Researcher: The target is an X8 domain-containing protein from Dendrobium.

Target sequence: MLQAKRWCIAYPGANPGNLQNDINNICSSIDCSSIQPGGSCYQPNDLVSHASVVFNLYYKAHSSQPSACNFGGDAMFSLSDPCKDQFSVTL

Starting nanobody, numbered sequentially: QVQLQESGGGLVQAGGSLRLSCAASGSKISESSMGWYRQAPGKQRELVAAIINVDMTNYANSVKGRFTISRDNAANTVYLQMNSLKPEDTAVYYCNVLEFVELPRLRMYWGQGTQVTVSS

This is the structural model for those sequences.
């Protein structure tokens, strides 16, 4: 049986300041140009969406190991690509 | 559709314990991320504890070692066991569920809150 493909996204309930710190920390060592203006994952322009793309970049860069999708409780798994599938949260 | 009802709050002396419950209806919580949040007067709502990815648990630093989140899937209920309570734990506690509604949409559902007051 093939394993379902999964992505690492931001936990929308996480504290926003923690998400911003996570982005800053990851993007100091990984190319995050895709969430910058003009980047392919810039829209939608909101914190949860950008953190999700960044978390997934980190996750993939670490061989998609489950432990790489944690960020102190700021991350969760998804069955949808945070960039290509127009991931969104409705409050 | 999804409704969350918190219970178990009240007045307790410092050093005491309370167990909060959050019963869910309209959704199965076994496949959802669940969290407890709190908001004290004049402060922003903050995450206290969450169950993420079925079995990951994450706690705010201020409650680590004192609070435990757990889930009973058969009862469709999430709990927060709060031990060694301190006056600074005084707040309205809300439970939250994050659920996929339609692919790829996520929706957050909130309870109405339960007051916890810790006297010195």
């Amino acid at each position: 049986m093939l394993q379902a493909k999964r992505w690492c996204i931001a936990y929308p309930g996480a504290n926003p300041g923690n998400l911003q710190n996570d982005i800053n920390n990851i993007c100091s060592s990984i190319d995050c140009s895709s969430i910058q203006p003009g980047g392919s994952c810039y829209q939608p322009n909101d914190l949860v969406s950008h953190a999700s793309v960044v978390f997934n970049l980190y996750y993939k860069a670490h061989s998609s190991q489950p432990s790489a999708c944690n960020f102190g409780g700021d991350a969760m798994f998804s069955l949808s690509d945070p960039c290509k599938d127009q991931f969104s949260v409705t409050l | 559709q999804v409704q969350l009802q918190e219970s178990g709050g009240g007045l307790v002396q410092a050093g005491g314990s309370l167990r909060l419950s959050c019963a869910a209806s309209g959704s199965k919580i076994s496949e959802s991320s669940m969290g407890w949040y709190r908001q004290a007067p004049g402060k922003q709502r903050e995450l206290v504890a969450a169950i993420i990815n079925v079995d990951m648990t994450n706690y705010a630093n201020s409650v680590k070692g004192r609070f435990t989140i757990s889930r009973d899937n058969a009862a469709n209920t999430v709990y927060l066991q709060m031990n060694s309570l301190k006056p600074e734990d005084t707040a309205v506690y809300y439970c939250n569920v994050l659920e996929f509604v339609e692919l790829p949409r996520l929706r957050m559902y909130w309870g109405q809150g339960t007051q916890v007051t810790v006297s010195s």

Modeller: Every structure and outcome here comes from computation, with no assay behind it.

Researcher: The first trial puts I52T in the binder's CDR2 and L106Y in its CDR3. Our reference, the starting design, has no reliable pose, so neither Ile52 nor Leu106 has known contacts. True or false: this pair strengthens predicted binding.

Modeller: False; predicted binding gets weaker. The variant has no reliable pose either, so contacts cannot explain why.

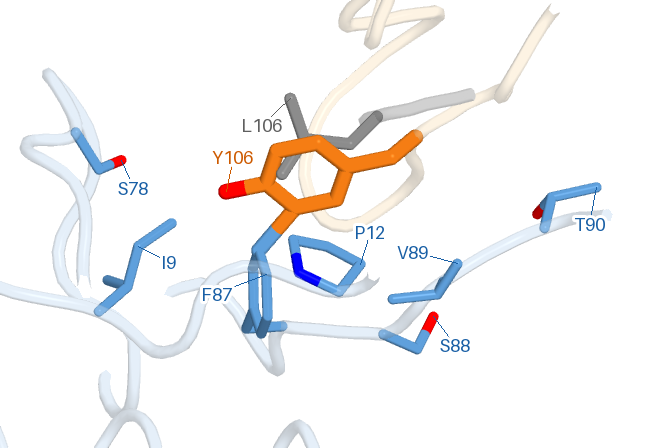
L106Y near target Pro12, Ser88 and Val89, with the old side chain gray, the new one orange and target residues blue. Dashes in these pictures mark polar contacts in a single prediction; the description keeps to bonds found in a majority of the models.

Researcher: Next, M34R and P104R replace Met34 in CDR1 and Pro104 in CDR3, whose partners are also unknown. Would this variant be predicted to bind less well than the reference?

Modeller: No, about as well. The added positive charges bring no clear docking position, and the reference stays.

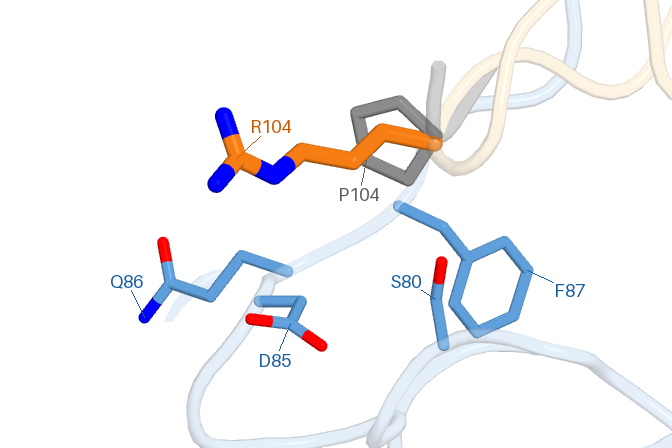
P104R near target Ser80, Asp85, Gln86 and Phe87.

Researcher: S33Q and G35M enlarge Ser33 and Gly35 in CDR1, neither with established contacts. True or false: relative to the reference, they would favor binding in the prediction.

Modeller: False; they are predicted to disfavor it. The placement remains too uncertain to blame either substitution.

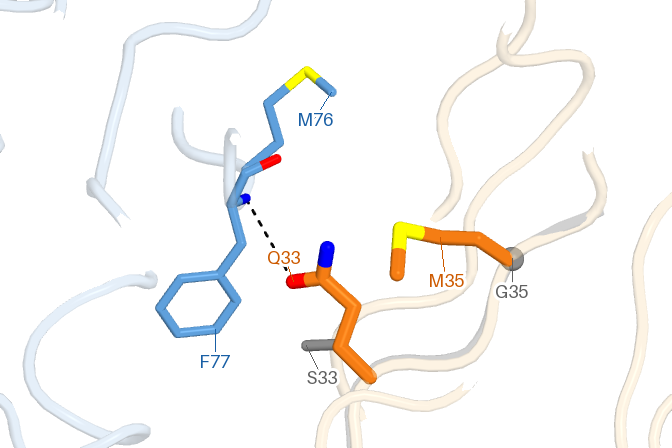
S33Q and G35M near target Met76 and Phe77, with the designs superimposed.

Researcher: Now S33Q comes with R105T, which removes the charge of Arg105 in CDR3. Neither old residue has an identifiable partner. True or false: modelled binding strengthens.

Modeller: False; it weakens, with no dependable pose. Both trials containing Gln33 do worse, but neither tests it alone.

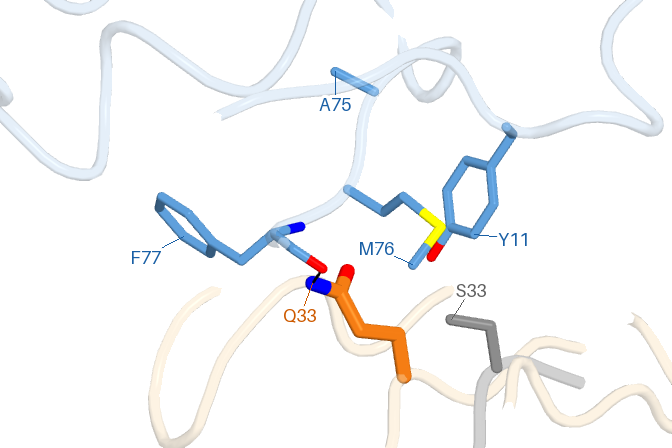
S33Q near target Tyr11, Ala75, Met76 and Phe77.

Researcher: I52N and M108Q put polar amides in place of Ile52 in CDR2 and Met108 in CDR3, both still unplaced against the target. Should we expect this variant to bind less well?

Modeller: Yes, less well. Losing hydrophobic surface might matter, but no trustworthy interface emerges to support that.

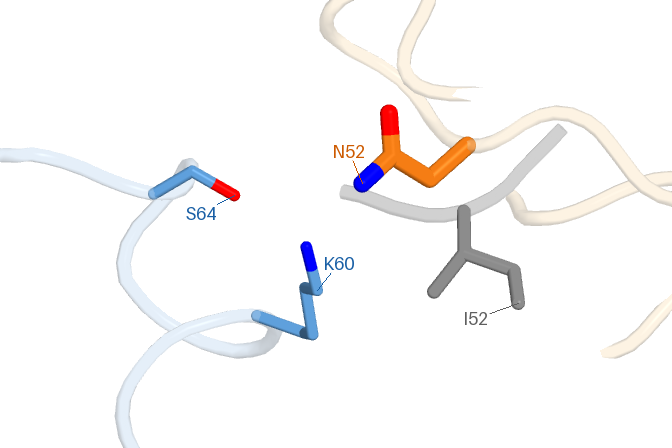
I52N near target Lys60 and Ser64, with the designs superimposed.

Researcher: G35Y and L106F bring aromatic rings to CDR1 and CDR3, where the contacts of Gly35 and Leu106 are unresolved. True or false: the prediction favors this pair over the reference.

Modeller: False; it is predicted to hinder binding. The rings yield no settled pose, leaving the cause open.

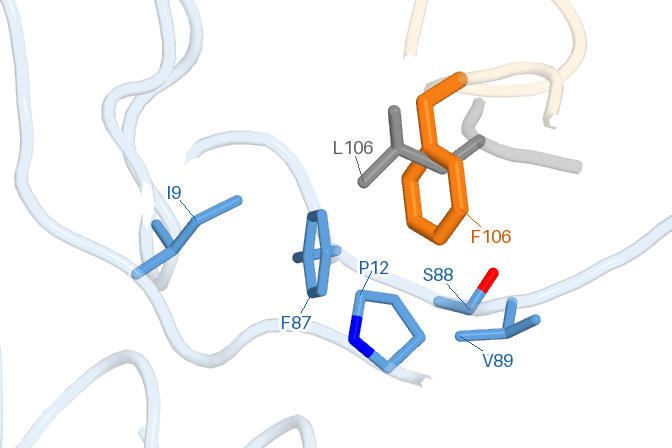
L106F near target Pro12, Phe87, Ser88 and Val89.

Researcher: N58S shortens Asn58 in CDR2, and L98G removes the side chain of Leu98 in CDR3. Neither has defined contacts. True or false: computed binding gets stronger.

Modeller: False; it gets weaker, again without a structure firm enough to interpret. The starting design remains the reference.

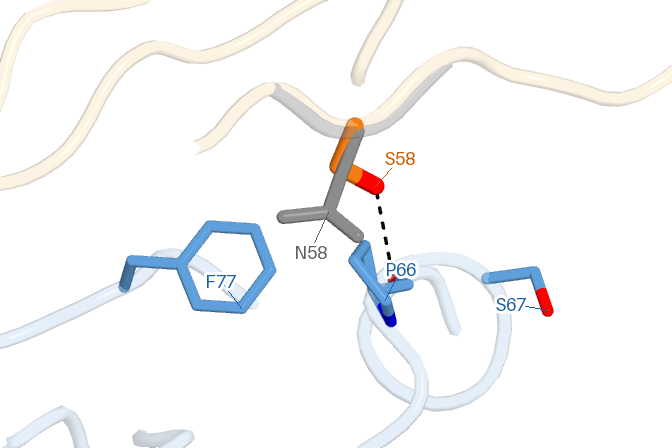
N58S near target Pro66, Ser67 and Phe77, with the designs superimposed.

Researcher: R107K and M108G change neighbors in CDR3, Arg107 and Met108, also without known partners. Would the variant bind less well in the prediction?

Modeller: No, it is predicted to bind far better, and it becomes the reference. A confident pose appears. Binder Lys107 only grazes target Thr90, while the backbone of Gly108 hydrogen-bonds to the backbone of that same threonine. Glycine may let CDR3 lie close against the target's terminal strand, although the two substitutions arrive together and the credit cannot be divided.

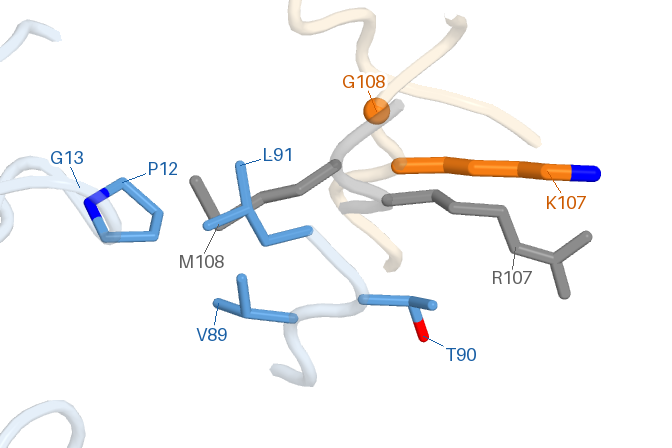
M108G and R107K near target Pro12, Val89, Thr90 and Leu91.

Researcher: On that reference come G35R and I52M. Binder Gly35 lightly brushes target Tyr11, and binder Ile52 rests against target Tyr11, Gly73 and Met76. True or false: these would favor modelled binding.

Modeller: False; they strongly disfavor it, and neither is kept. The pose becomes unreliable. Arginine may crowd target Tyr11 and bring charge into a largely nonpolar patch, while flexible methionine may fit less snugly than branched isoleucine.

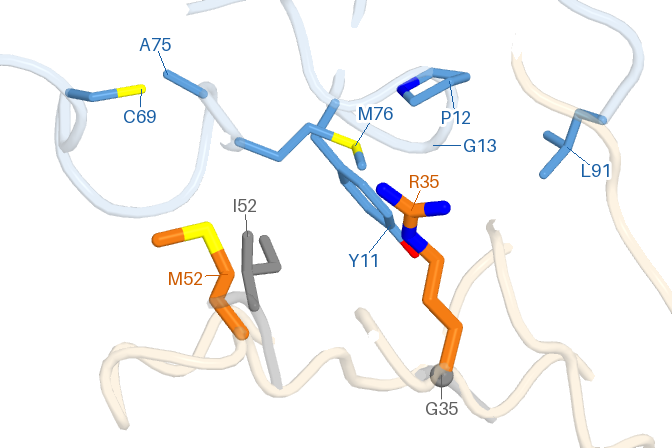
I52M and G35R near target Tyr11, Pro12, Ala75 and Met76, with the designs superimposed.

Researcher: What about G35A with A50K? Binder Gly35 just reaches target Tyr11, and Ala50 in CDR2 sits against it. True or false: predicted binding improves.

Modeller: False; it gets much weaker, so the reference stands. Binder Ala35 still only skims target Tyr11. Binder Lys50 contacts target Tyr11 and Gly73, hydrogen-bonding to the latter's backbone. However, binder Leu47 loses its packing on that tyrosine, and binder Asn58 loses its own bond to that glycine's backbone. The long lysine plausibly displaces its neighbors, though Ala35 may contribute. A new hydrogen bond need not mean a net gain.

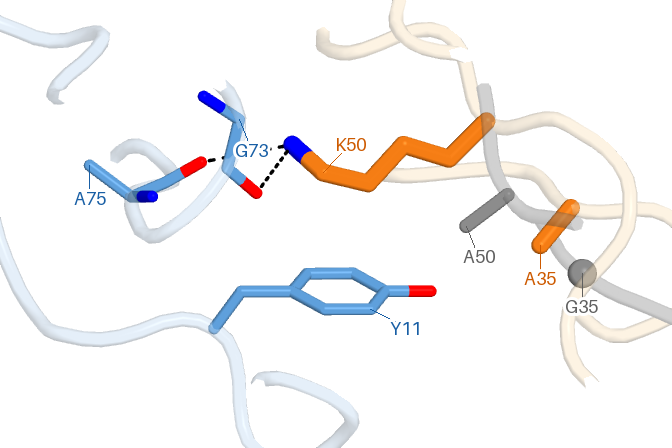
A50K and G35A near target Tyr11, Gly73 and Ala75.

Researcher: P104Q and G108L are both in CDR3. Binder Pro104 lies against target Asp85, Gln86 and Phe87, and Gly108 has its backbone bond to target Thr90. Would this variant be expected to bind less well?

Modeller: Yes, far less well, and it is dropped. No convincing pose survives. Designs with methionine, glutamine or leucine at binder position 108 all lack one, which suggests little room for a side chain there. P104Q could share the responsibility.

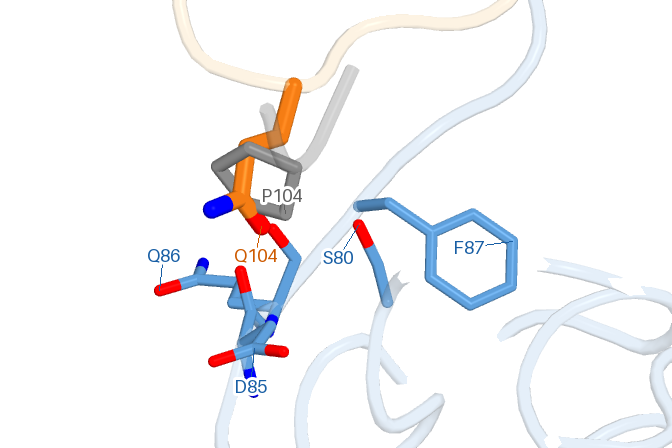
P104Q near target Ser80, Asp85, Gln86 and Phe87.

Researcher: N53T comes alone. Asn53 in CDR2 contacts target Met76 and Phe77 and hydrogen-bonds to the Phe77 backbone. True or false: threonine would favor predicted binding.

Modeller: False; it disfavors it sharply, and the docking becomes uncertain. Threonine is polar too, but it is shorter and branches near the main chain, so it probably cannot reproduce the amide's bond to the target strand. Asn53 stays.

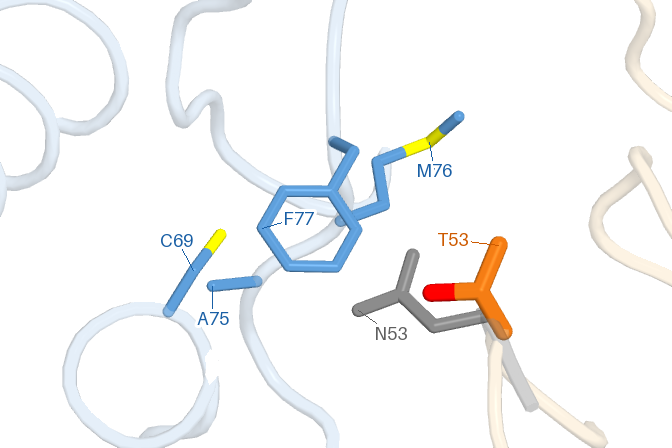
N53T near target Ala75, Met76 and Phe77, with the designs superimposed.

Researcher: R105S is also a single substitution. Arg105 in CDR3 makes only glancing contact with target Ser88. True or false: serine strengthens modelled binding.

Modeller: True, it improves, and this is the new reference. Binder Ser105 settles against target Phe87 and forms a main-chain hydrogen bond with the backbone of target Ser88. Shedding a long, little-used side chain probably lets CDR3 pair more closely with the strand. Threonine here did worse earlier, but alongside S33Q and without Gly108, so the comparison says little.

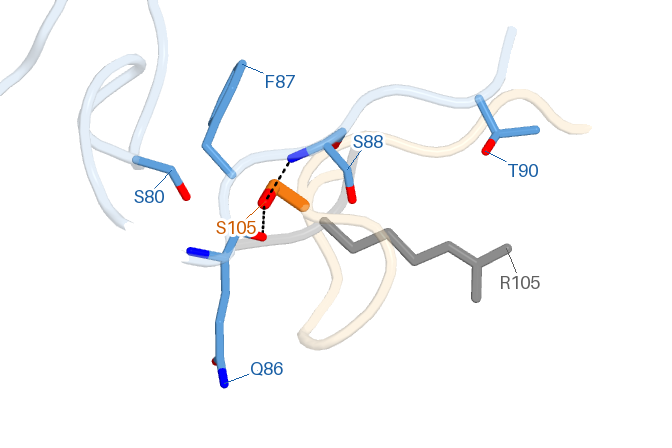
R105S near target Gln86, Phe87 and Ser88.

Researcher: Next are F100P and L106M in CDR3. Binder Phe100 covers target Met76, Ser78 and Leu79. Binder Leu106 nestles against target Pro12, Met76 and Val89, with backbone bonds to target Ser88 and Thr90. Would the variant be predicted to bind less well?

Modeller: Yes, less well, so both old residues stay. Binder Pro100 keeps no consistent contact. Binder Met106 retains target Met76 and Val89 but loses Pro12 and the backbone bonds. Proline lacks the ring's broad surface and may reshape the loop, while methionine may anchor it less firmly. Either could account for the decline.

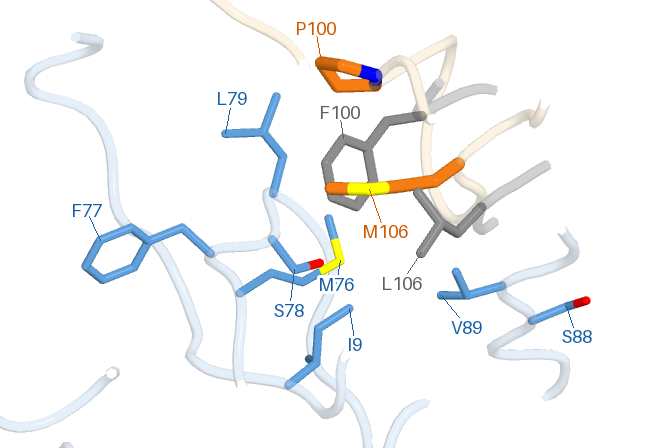
L106M and F100P near target Met76, Ser78, Leu79, Ser88 and Val89.

Researcher: I52G removes the binder side chain lying on target Tyr11, Gly73 and Met76. With it, N96R replaces Asn96 in CDR3, which scarcely reaches target Leu91. True or false: the pair would favor computed binding.

Modeller: False; it strongly disfavors it, and the reference is unchanged. The binder no longer has a dependable placement. Glycine probably leaves a gap in the hydrophobic packing, and a bulky, charged arginine may sit poorly near the target's leucine.

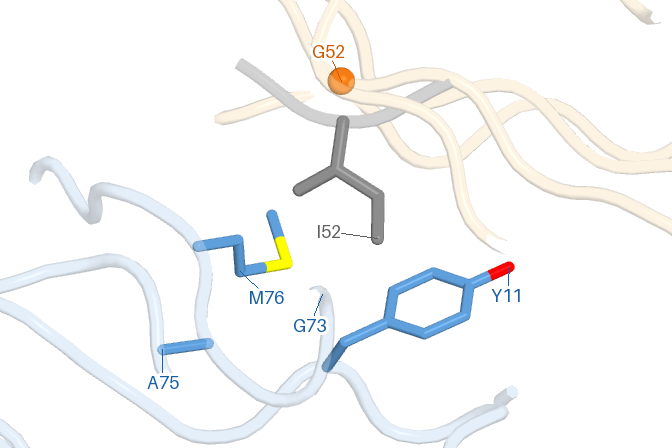
I52G near target Tyr11, Gly73, Ala75 and Met76, with the designs superimposed.

Researcher: L103S and P104G alter the middle of CDR3. Binder Leu103 has no lasting target contact, and Pro104 now leans on target Ser88. True or false: predicted binding strengthens.

Modeller: True, it improves, and both are kept. Binder Ser103 still has no regular partner, but the backbone of Gly104 hydrogen-bonds to target Ser80, and binder Ser105 gains packing on target Ser88. Glycine's flexibility may let the loop settle, and serine may suit an exposed position better than leucine. Their separate effects are unknown.

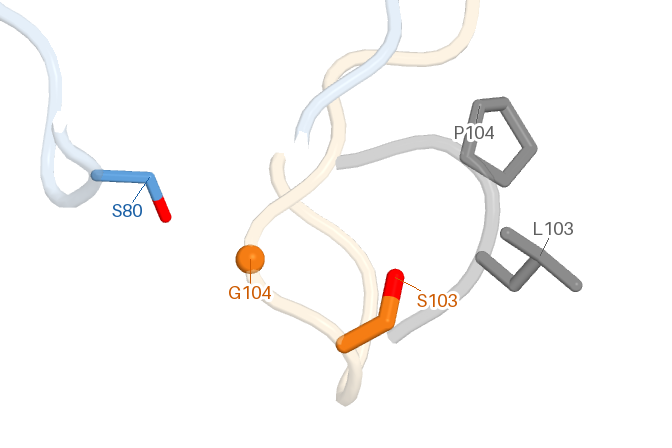
P104G and L103S near target Ser80, with the designs superimposed.

Researcher: Which design comes out best overall?

Modeller: That one, carrying L103S, P104G, R105S, R107K and M108G. It has a confident interface and is predicted to bind far better than the start.

Final sequence: QVQLQESGGGLVQAGGSLRLSCAASGSKISESSMGWYRQAPGKQRELVAAIINVDMTNYANSVKGRFTISRDNAANTVYLQMNSLKPEDTAVYYCNVLEFVESGSLKGYWGQGTQVTVSS

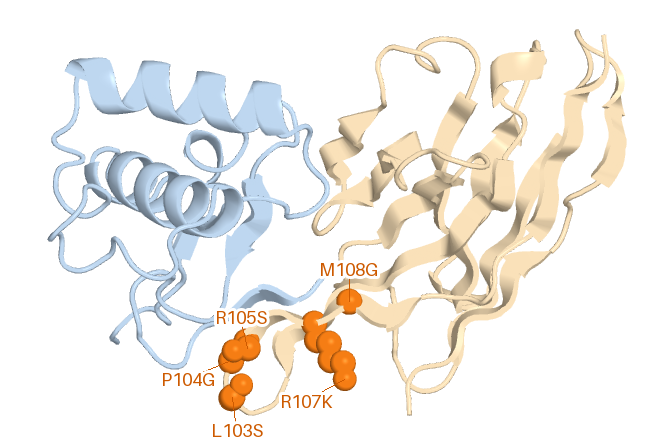
The whole final complex, with the target pale blue, the binder pale orange and side chains that differ from the start as orange spheres.

Researcher: What does this target want from a binder?

Modeller: The predictions favor a CDR3 that pairs closely with the target's terminal strand, with small residues around a hydrophobic anchor. Binder Gly104 bonds to target Ser80, and Ser105 to target Gln86 and Ser88. Binder Leu106 and Gly108 supply backbone pairing along target Ser88 and Thr90, while the leucine side chain fits against target Pro12, Met76 and Val89.

They also favor nonpolar cover for target Tyr11 and Met76. Binder Leu47 and Ala50 meet the tyrosine, Phe100 meets the methionine, and Ile52 and Leu98 reach both. Binder Trp110 and Tyr37 contact target Leu91. The polar positions appear to need precise reach: binder Tyr37 bonds to target Tyr11, Asn53 to the backbone of target Phe77, and Asn58 to that of target Gly73.

The predictions argue against bulk at binder positions 35, 50 and 108, arginine at 105, and threonine at 53, and against giving up Ile52, Phe100 or Leu106. Only the preferences at 53 and 105 rest on single substitutions; the others are inferred from pairs.